# Reading the interface between a minibinder and dephospho-CoA kinase

The starting design was an 81-residue, three-helix minibinder set against dephospho-CoA kinase from Peptoniphilaceae. Helix 3 supplied most of the interface, laying nonpolar and charged side chains across the target's helices, while helix 1 added packing and salt bridges. Every structure and every effect on binding described here came from computation, not experiment.

Target sequence: MSQNKIIGLTGSISTGKTQVSNYLRDRGEKVIDADLIAREVVDFGSVKEKIKEAFGNDIYKDDELDRKALGEIVFRDKEKRQVLNEIEHPEIYRIILEEIKNSKGRVFVDIPLLFESQHLNEKYGLDFDEVWLVYVNRETQVKRLIKRDRISKGYALEKINSQMSVEDKKIMADVIIDNSGNLEDTYKQVEENLKRL

Starting binder: MYLENLGGLSPKERYEFYSMMKVLADYFGDDISEYIDLDEEVDPEVKAEVDSIMRSLSPEEFVDMTLVYQLFKGFLEEQAQ

Co-folded model of the target and the binder:
Amino acid sequence: MSQNKIIGLTGSISTGKTQVSNYLRDRGEKVIDADLIAREVVDFGSVKEKIKEAFGNDIYKDDELDRKALGEIVFRDKEKRQVLNEIEHPEIYRIILEEIKNSKGRVFVDIPLLFESQHLNEKYGLDFDEVWLVYVNRETQVKRLIKRDRISKGYALEKINSQMSVEDKKIMADVIIDNSGNLEDTYKQVEENLKRL
Amino acid sequence: MYLENLGGLSPKERYEFYSMMKVLADYFGDDISEYIDLDEEVDPEVKAEVDSIMRSLSPEEFVDMTLVYQLFKGFLEEQAQ
């Protein structure tokens, strides 16, 4: 088992987490992309066979998952969605943990819904030495969302308030990377924390 | 294409699906606006009901939908080839 620092990287709607994760990769840091793993896990032999057993062999055509068909099935049927989650989650976490174990230095695990997924992180034994939140205040979140989606302020507030707030996440995170200003200031905060690690 | 080719989702089901995909895309920092039209084909009352449902999801329910989003995103990436 590696003795490296394990850092969770997360954000919220319109906080710009991807800018930080790309910066980390560009400077040579190991950043595990949990979402990419989730997209690719369906191609792994054991997961593929379990999906075929649960949803039928025809869900794969020419050895490729019919993602459209599976998506429709599990979107409309909560029980089948749970079956798919129970097939995929163990392997997703196994791969994340294996990549951590095989890393020689510090490692970042990029998980957009990190705090929302705490029950799964605990279940599968994914622990972090630190959690970094890419943060903007709520006013900035609202402004960015209005501009991007061209929606009313009221609707933007409803979308932002529908899930765990960025302010709640700020209380739970160990490190705040404030992305409210220009990118140079954001990257300076990243560099200061990298020196501390 | 996908939804229509598989026997179709109802207008409400289609709106619900794309609404959820848009919310999840926002969290992941993805722009999927070219693939989504969330307006005008759905009765305003149905739209309001679906929006209320989306706002009521627990964090765990929202996470459960992330695998559906990853399937959708994977499908979109296949179409971009």

Each mutant was built on the best design so far, the incumbent, and compared with it. Target residues are labelled as such; all others belong to the binder.

## Helix 3 and the N-terminal loop

In L57S/D64F/L71E, L57 had grazed target Q163, D64 had hydrogen-bonded to target N85, and L71 had rested against target R67 and L70. Far weaker binding was computed. The mutant could not be placed reliably, so no contacts explained the loss, although a charge replacing the packed L71 was a plausible cause.

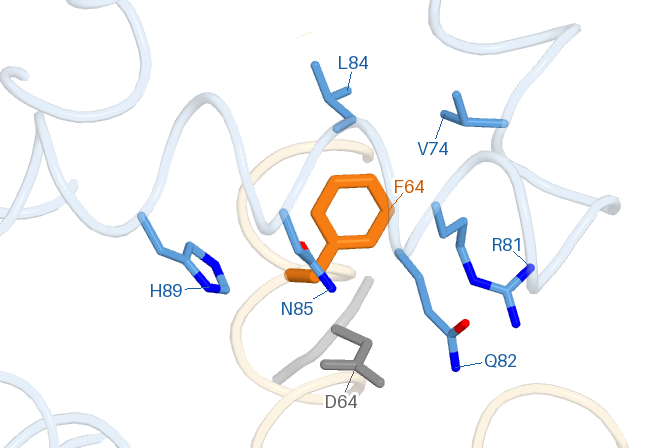
D64F near target R81, N85 and H89, with the old side chain gray, the new one orange and target residues blue. Here and below, any dashes link polar atoms that lie close in one sampled model; the description keeps to bonds found in a majority of the models.

Y2W/E60W/L67R replaced a tyrosine that brushed target K68, a glutamate against target H119 and a leucine against target N85 and E88. Predicted engagement was comparable to the incumbent's. R67 formed a salt bridge with target E88, W2 lay against target R67, K68 and G71, and W60 scarcely reached target H119. Packing lost elsewhere may have offset the gains.

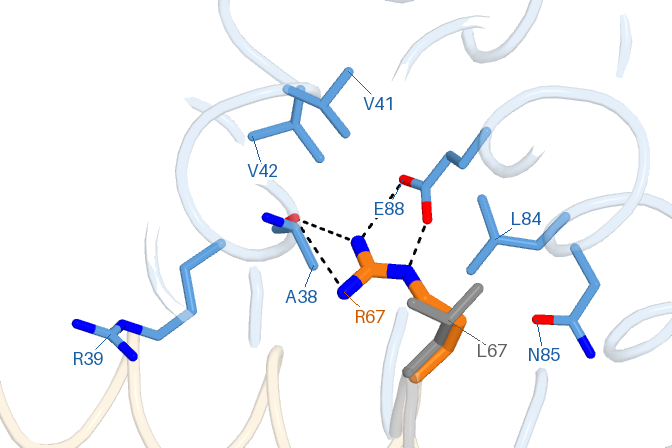
L67R among target A38, N85 and E88.

Before L9H/L71D/G74Q, L9 had leaned on target E72 and R76, L71 on target R67 and L70, and G74 had skimmed target R39 and R67. According to the prediction, this mutant bound far worse. D71 paired with target R67 but lost target L70, Q74 also met target R67, and H9 kept little contact. The new salt bridge apparently could not repay the lost leucine packing, especially as E78 gave up its own bridge to that arginine.

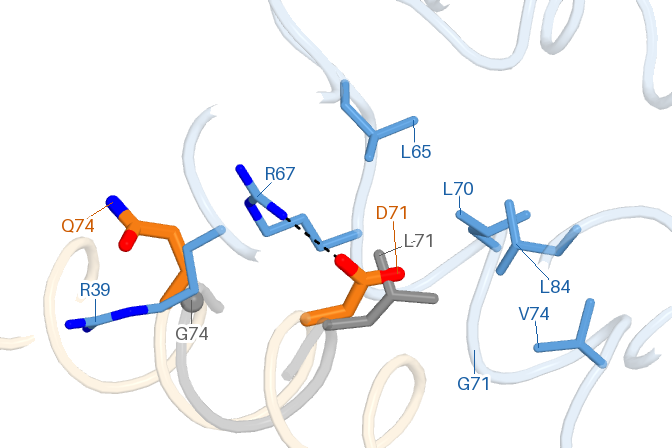
L71D and G74Q beside target R39, R67 and L70.

R55L/L67F/K73R altered an arginine bridged to target E158, the leucine against target N85 and E88, and a lysine beside target R39. Modelled binding held steady. F67 reached target A38, H89 and I92, L55 traded the salt bridge for packing, and R73 still faced a like charge. Gains and losses may have cancelled.

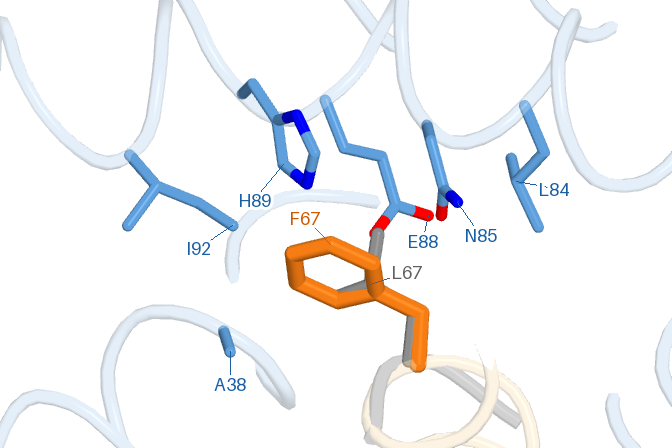
L67F among target A38, N85, H89 and I92.

The single swap Y2S removed the ring that brushed target K68. Computed binding was essentially unaltered. Serine made no lasting contact, suggesting that the tyrosine had contributed little.

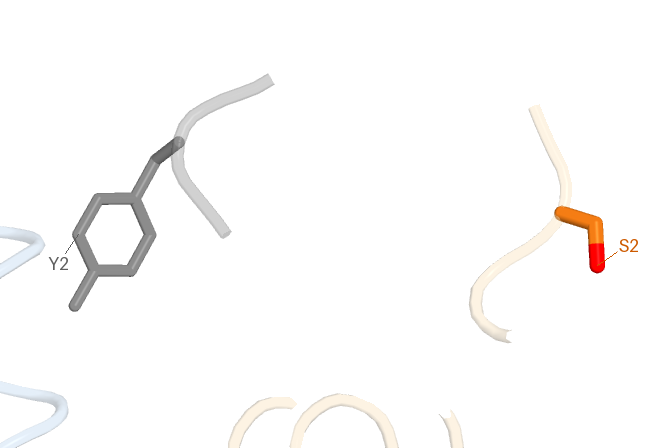
Y2S, with the old binder laid onto the new pose and no target residue close enough to draw.

In L6N/E13D/V63R, L6 had lain against target K68, E13 had paired with target R76, and V63 had sat against target L113, E116 and S117. Predicted engagement stayed about level. N6 and D13 kept only glancing contacts, while R63 reached target L120 and hydrogen-bonded to the backbone of target E116, perhaps compensating.

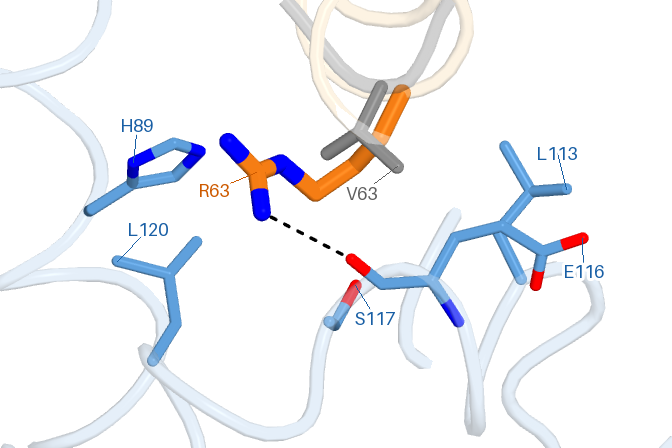
V63R beside target L113, E116, S117 and L120.

Y2D put an acid in place of the tyrosine near target K68. The mutant was predicted to bind much like the incumbent. D2 found no stable partner despite the lysine's opposite charge, again suggesting a peripheral position.

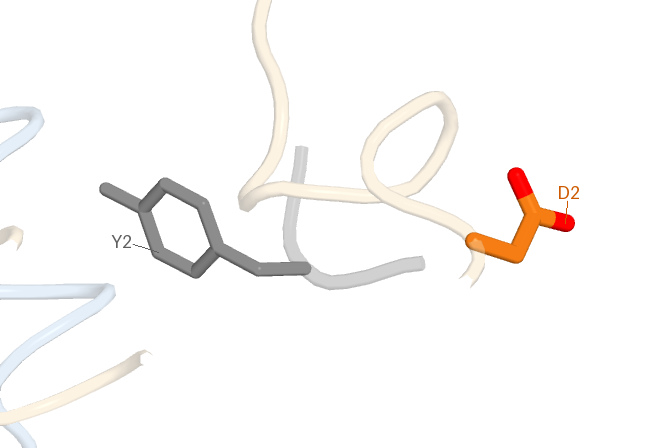
Y2D, with the old binder overlaid on the new pose and no target residue within drawing range.

## The loop after helix 1 and the face of helix 3

L38P changed a loop residue with no lasting target contact. Modelled binding rose, and this mutant became the incumbent. P38 made no steady contact either, but D26 gained a hydrogen bond to the backbone of target S14 and eased away from the like charge of target D149. Proline restricts the backbone and may have acted indirectly through the loop's shape.

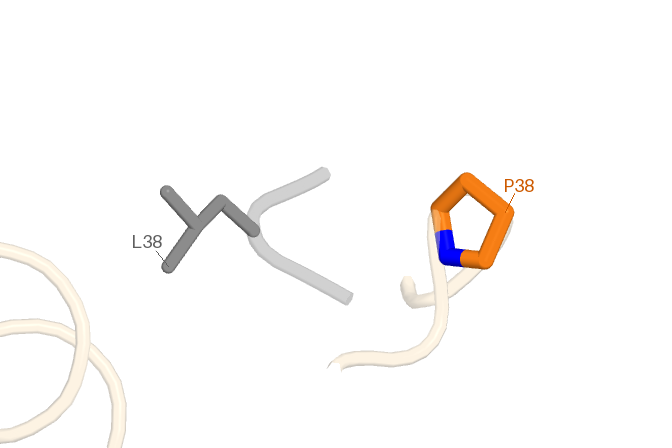
L38P, with the old binder superposed on the new pose and no target residue near enough to show.

E40F/F62R/L67M replaced a loop glutamate without a steady partner, a phenylalanine against target Q163, and the leucine now against target N85, E88, H89 and I92. Tighter binding was computed, and all three swaps were carried forward alongside L38P. M67 nestled against target A38, N85, E88 and I92, whereas R62 made only faint contact and F40 none that lasted. The binder also shifted, bringing L9 and F17 onto target K68 and breaking the bridge from E13 to target R76. Flexible methionine may have suited its partly polar surroundings, but no swap could be credited individually.

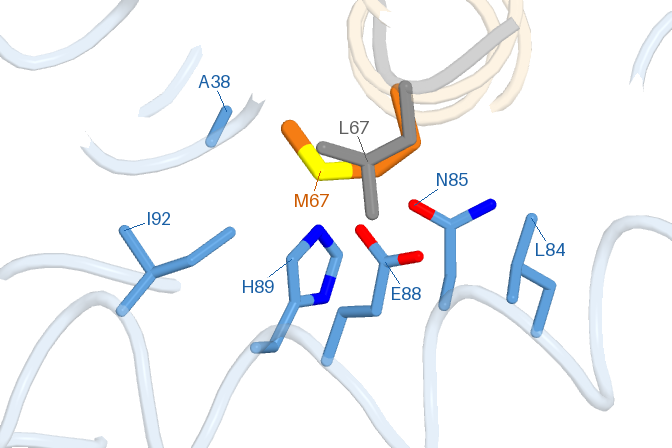
L67M among target A38, N85, E88 and I92.

F72M removed a ring that lay across target K68, G71, E72 and F75. Predicted engagement was comparable to the new incumbent's. M72 retained only target G71 and E72, but M20 picked up target F75, possibly covering for the ring.

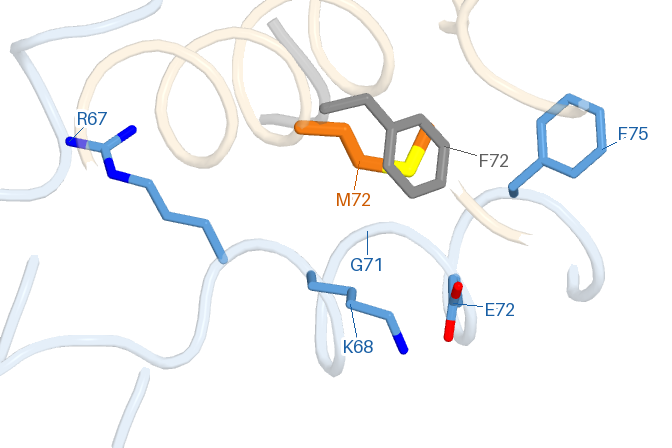
F72M beside target K68, G71, E72 and F75.

## Polar contacts on helices 1 and 3

In K22D/D26E/D64G, K22 had grazed target D149 and K159, D26 had bridged to target R148 and K159, and D64 had touched target N85. According to the prediction, binding was about the same. D22 had no steady partner, and E26 kept the bridge to target K159 alone. G64 preserved a backbone hydrogen bond to target N85, which may explain why that side chain was dispensable.

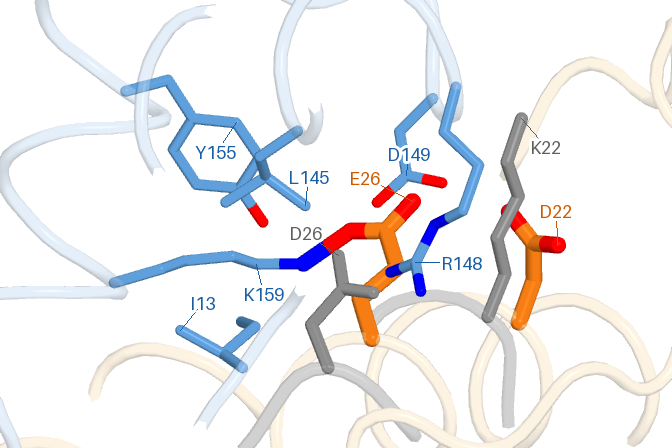
D26E and K22D near target R148, D149 and K159.

V23D/P38W/G74E changed a valine whose backbone bonded to target K159, a proline now skimming target R148, D149 and R150, and the glycine near target R39 and R67. Modelled binding dropped sharply. E74 gained a salt bridge with target R39, but the binder moved, D23 lost the backbone bond, and W38 held no contact. L9 and F17 left target K68, and L24 left target F75. Any of the swaps could have driven this rearrangement.

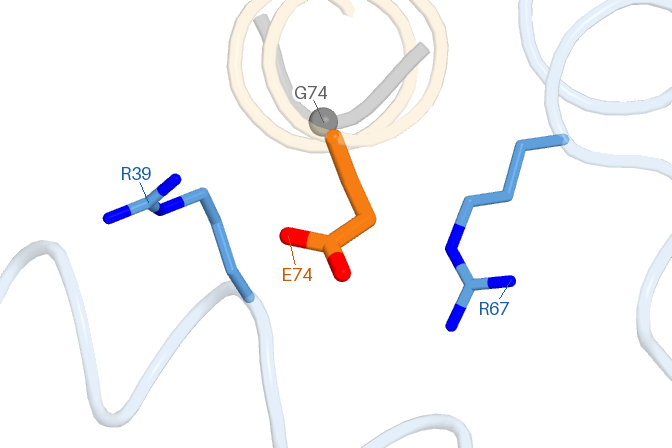
G74E beside target R39 and R67.

D64H replaced the aspartate that met target N85 through packing and a backbone hydrogen bond. Computed binding was largely unchanged. Histidine kept both interactions and added target Q82, while D26 lost its bridge to target R148. A negative charge at position 64 seemed unnecessary.

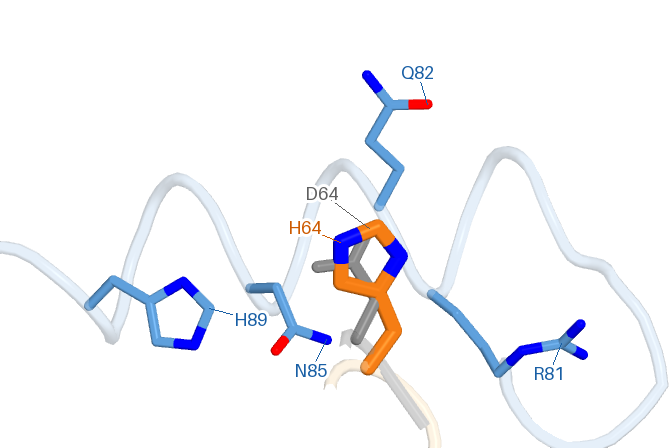
D64H near target R81, Q82 and N85.

Before D26S/K47Q/F72M, D26 had paired with target R148 and K159, K47 had rested on target Y155, and F72 had covered target K68, G71, E72 and F75. Predicted engagement remained similar. S26 hydrogen-bonded to target R148, D149 and K159, Q47 stayed on target Y155, and M72 again covered less surface. Hydrogen bonds and relief from a like charge may have balanced the lost salt bridges.

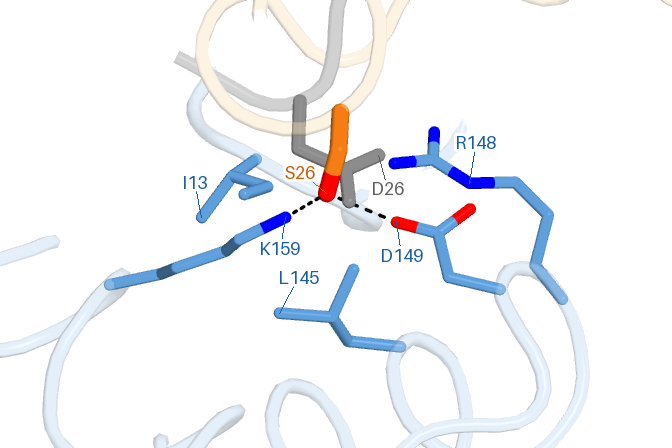
D26S among target R148, D149 and K159.

## The middle and far end of helix 3

L71Y enlarged the leucine seated against target L70 and G71. The mutant was predicted to bind worse. Y71 reached target V42, L65, R67, L70 and L84 and hydrogen-bonded to target E88, yet Q70 lost its packing against target A38, as did K73 and E77 against target R39. The bulky ring probably won its contacts at its neighbours' expense.

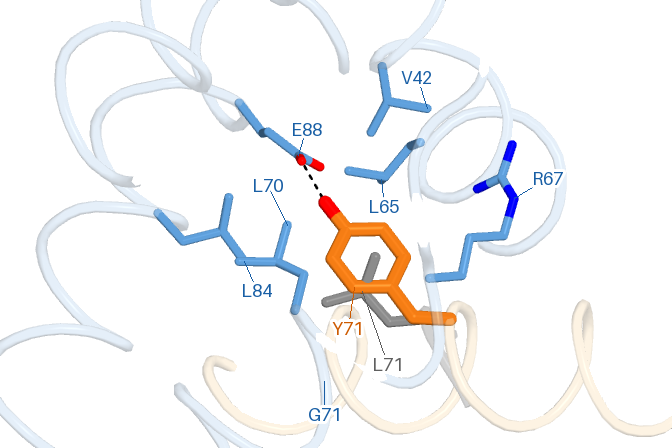
L71Y among target V42, L65, L70, L84 and E88.

In D30E/M67T/E77Q, D30 had brushed target R148, M67 had lain among target A38, N85, E88 and I92, and E77 had bridged to target R39. Modelled binding held roughly steady. T67 hydrogen-bonded to target N85 and Q77 to target R39, while E30 approached the like charge of target D35. The new hydrogen bonds may have made up for reduced packing and charge pairing.

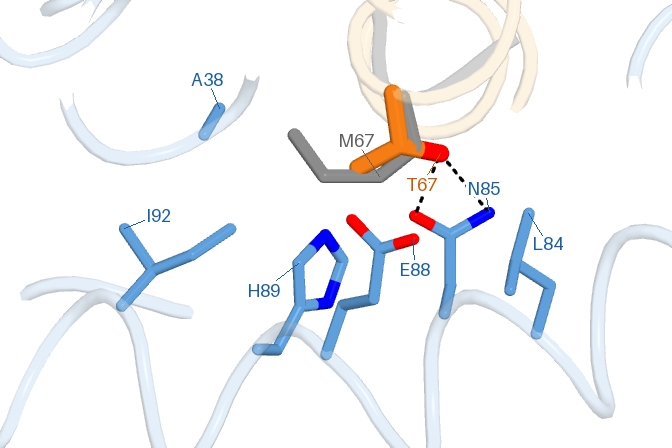
M67T near target A38, N85, E88 and I92.

E77D shortened the acid that both lay against and paired with target R39. Computed binding was about the same. D77 lost the packing but kept the salt bridge, suggesting that the extra length mattered little.

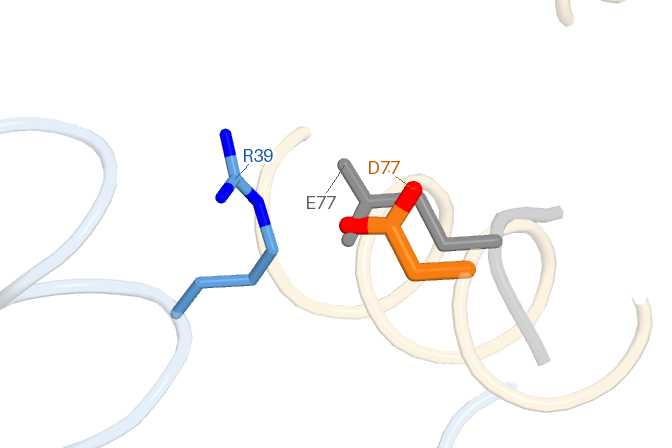
E77D beside target R39.

## The interface as a whole

The best design overall carried L38P/E40F/F62R/L67M. It was predicted to bind far better than the start, and its interface was modelled with confidence.

Final binder: MYLENLGGLSPKERYEFYSMMKVLADYFGDDISEYIDPDFEVDPEVKAEVDSIMRSLSPEERVDMTMVYQLFKGFLEEQAQ

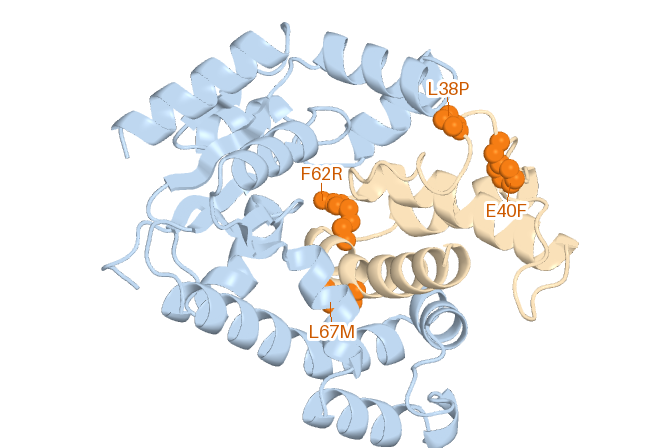
The final complex, with the target pale blue, the binder pale orange and side chains that differ from the start as orange spheres.

The predictions favored a largely nonpolar face on helix 3, comprising M65, M67, V68, L71 and F72, with L24, V50 and I53 helping to enclose target F75. Polar partners surrounded it: Q70 with target D35 and R39, D26 with target R148 and K159, R55 with target E158, and E78 with target R67. Many of these positions were never varied, so their importance was inferred from contacts alone.

They also favored proline at loop position 38, the only swap to improve predicted binding by itself, and methionine at 67 in company with F40 and R62. Position 67 nevertheless accepted varied chemistry in combined mutants, positions 2 and 64 were permissive, and 26 and 77 tolerated other acidic or hydrogen-bonding side chains.

At position 71, the predictions favored a medium-sized nonpolar side chain, leucine, and argued against the bulk of tyrosine. Acids at 71 and larger residues in place of G74 also looked best avoided, although they appeared only alongside other swaps. An added salt bridge or a wider footprint brought no predicted benefit in those mutants, where neighbouring contacts were lost.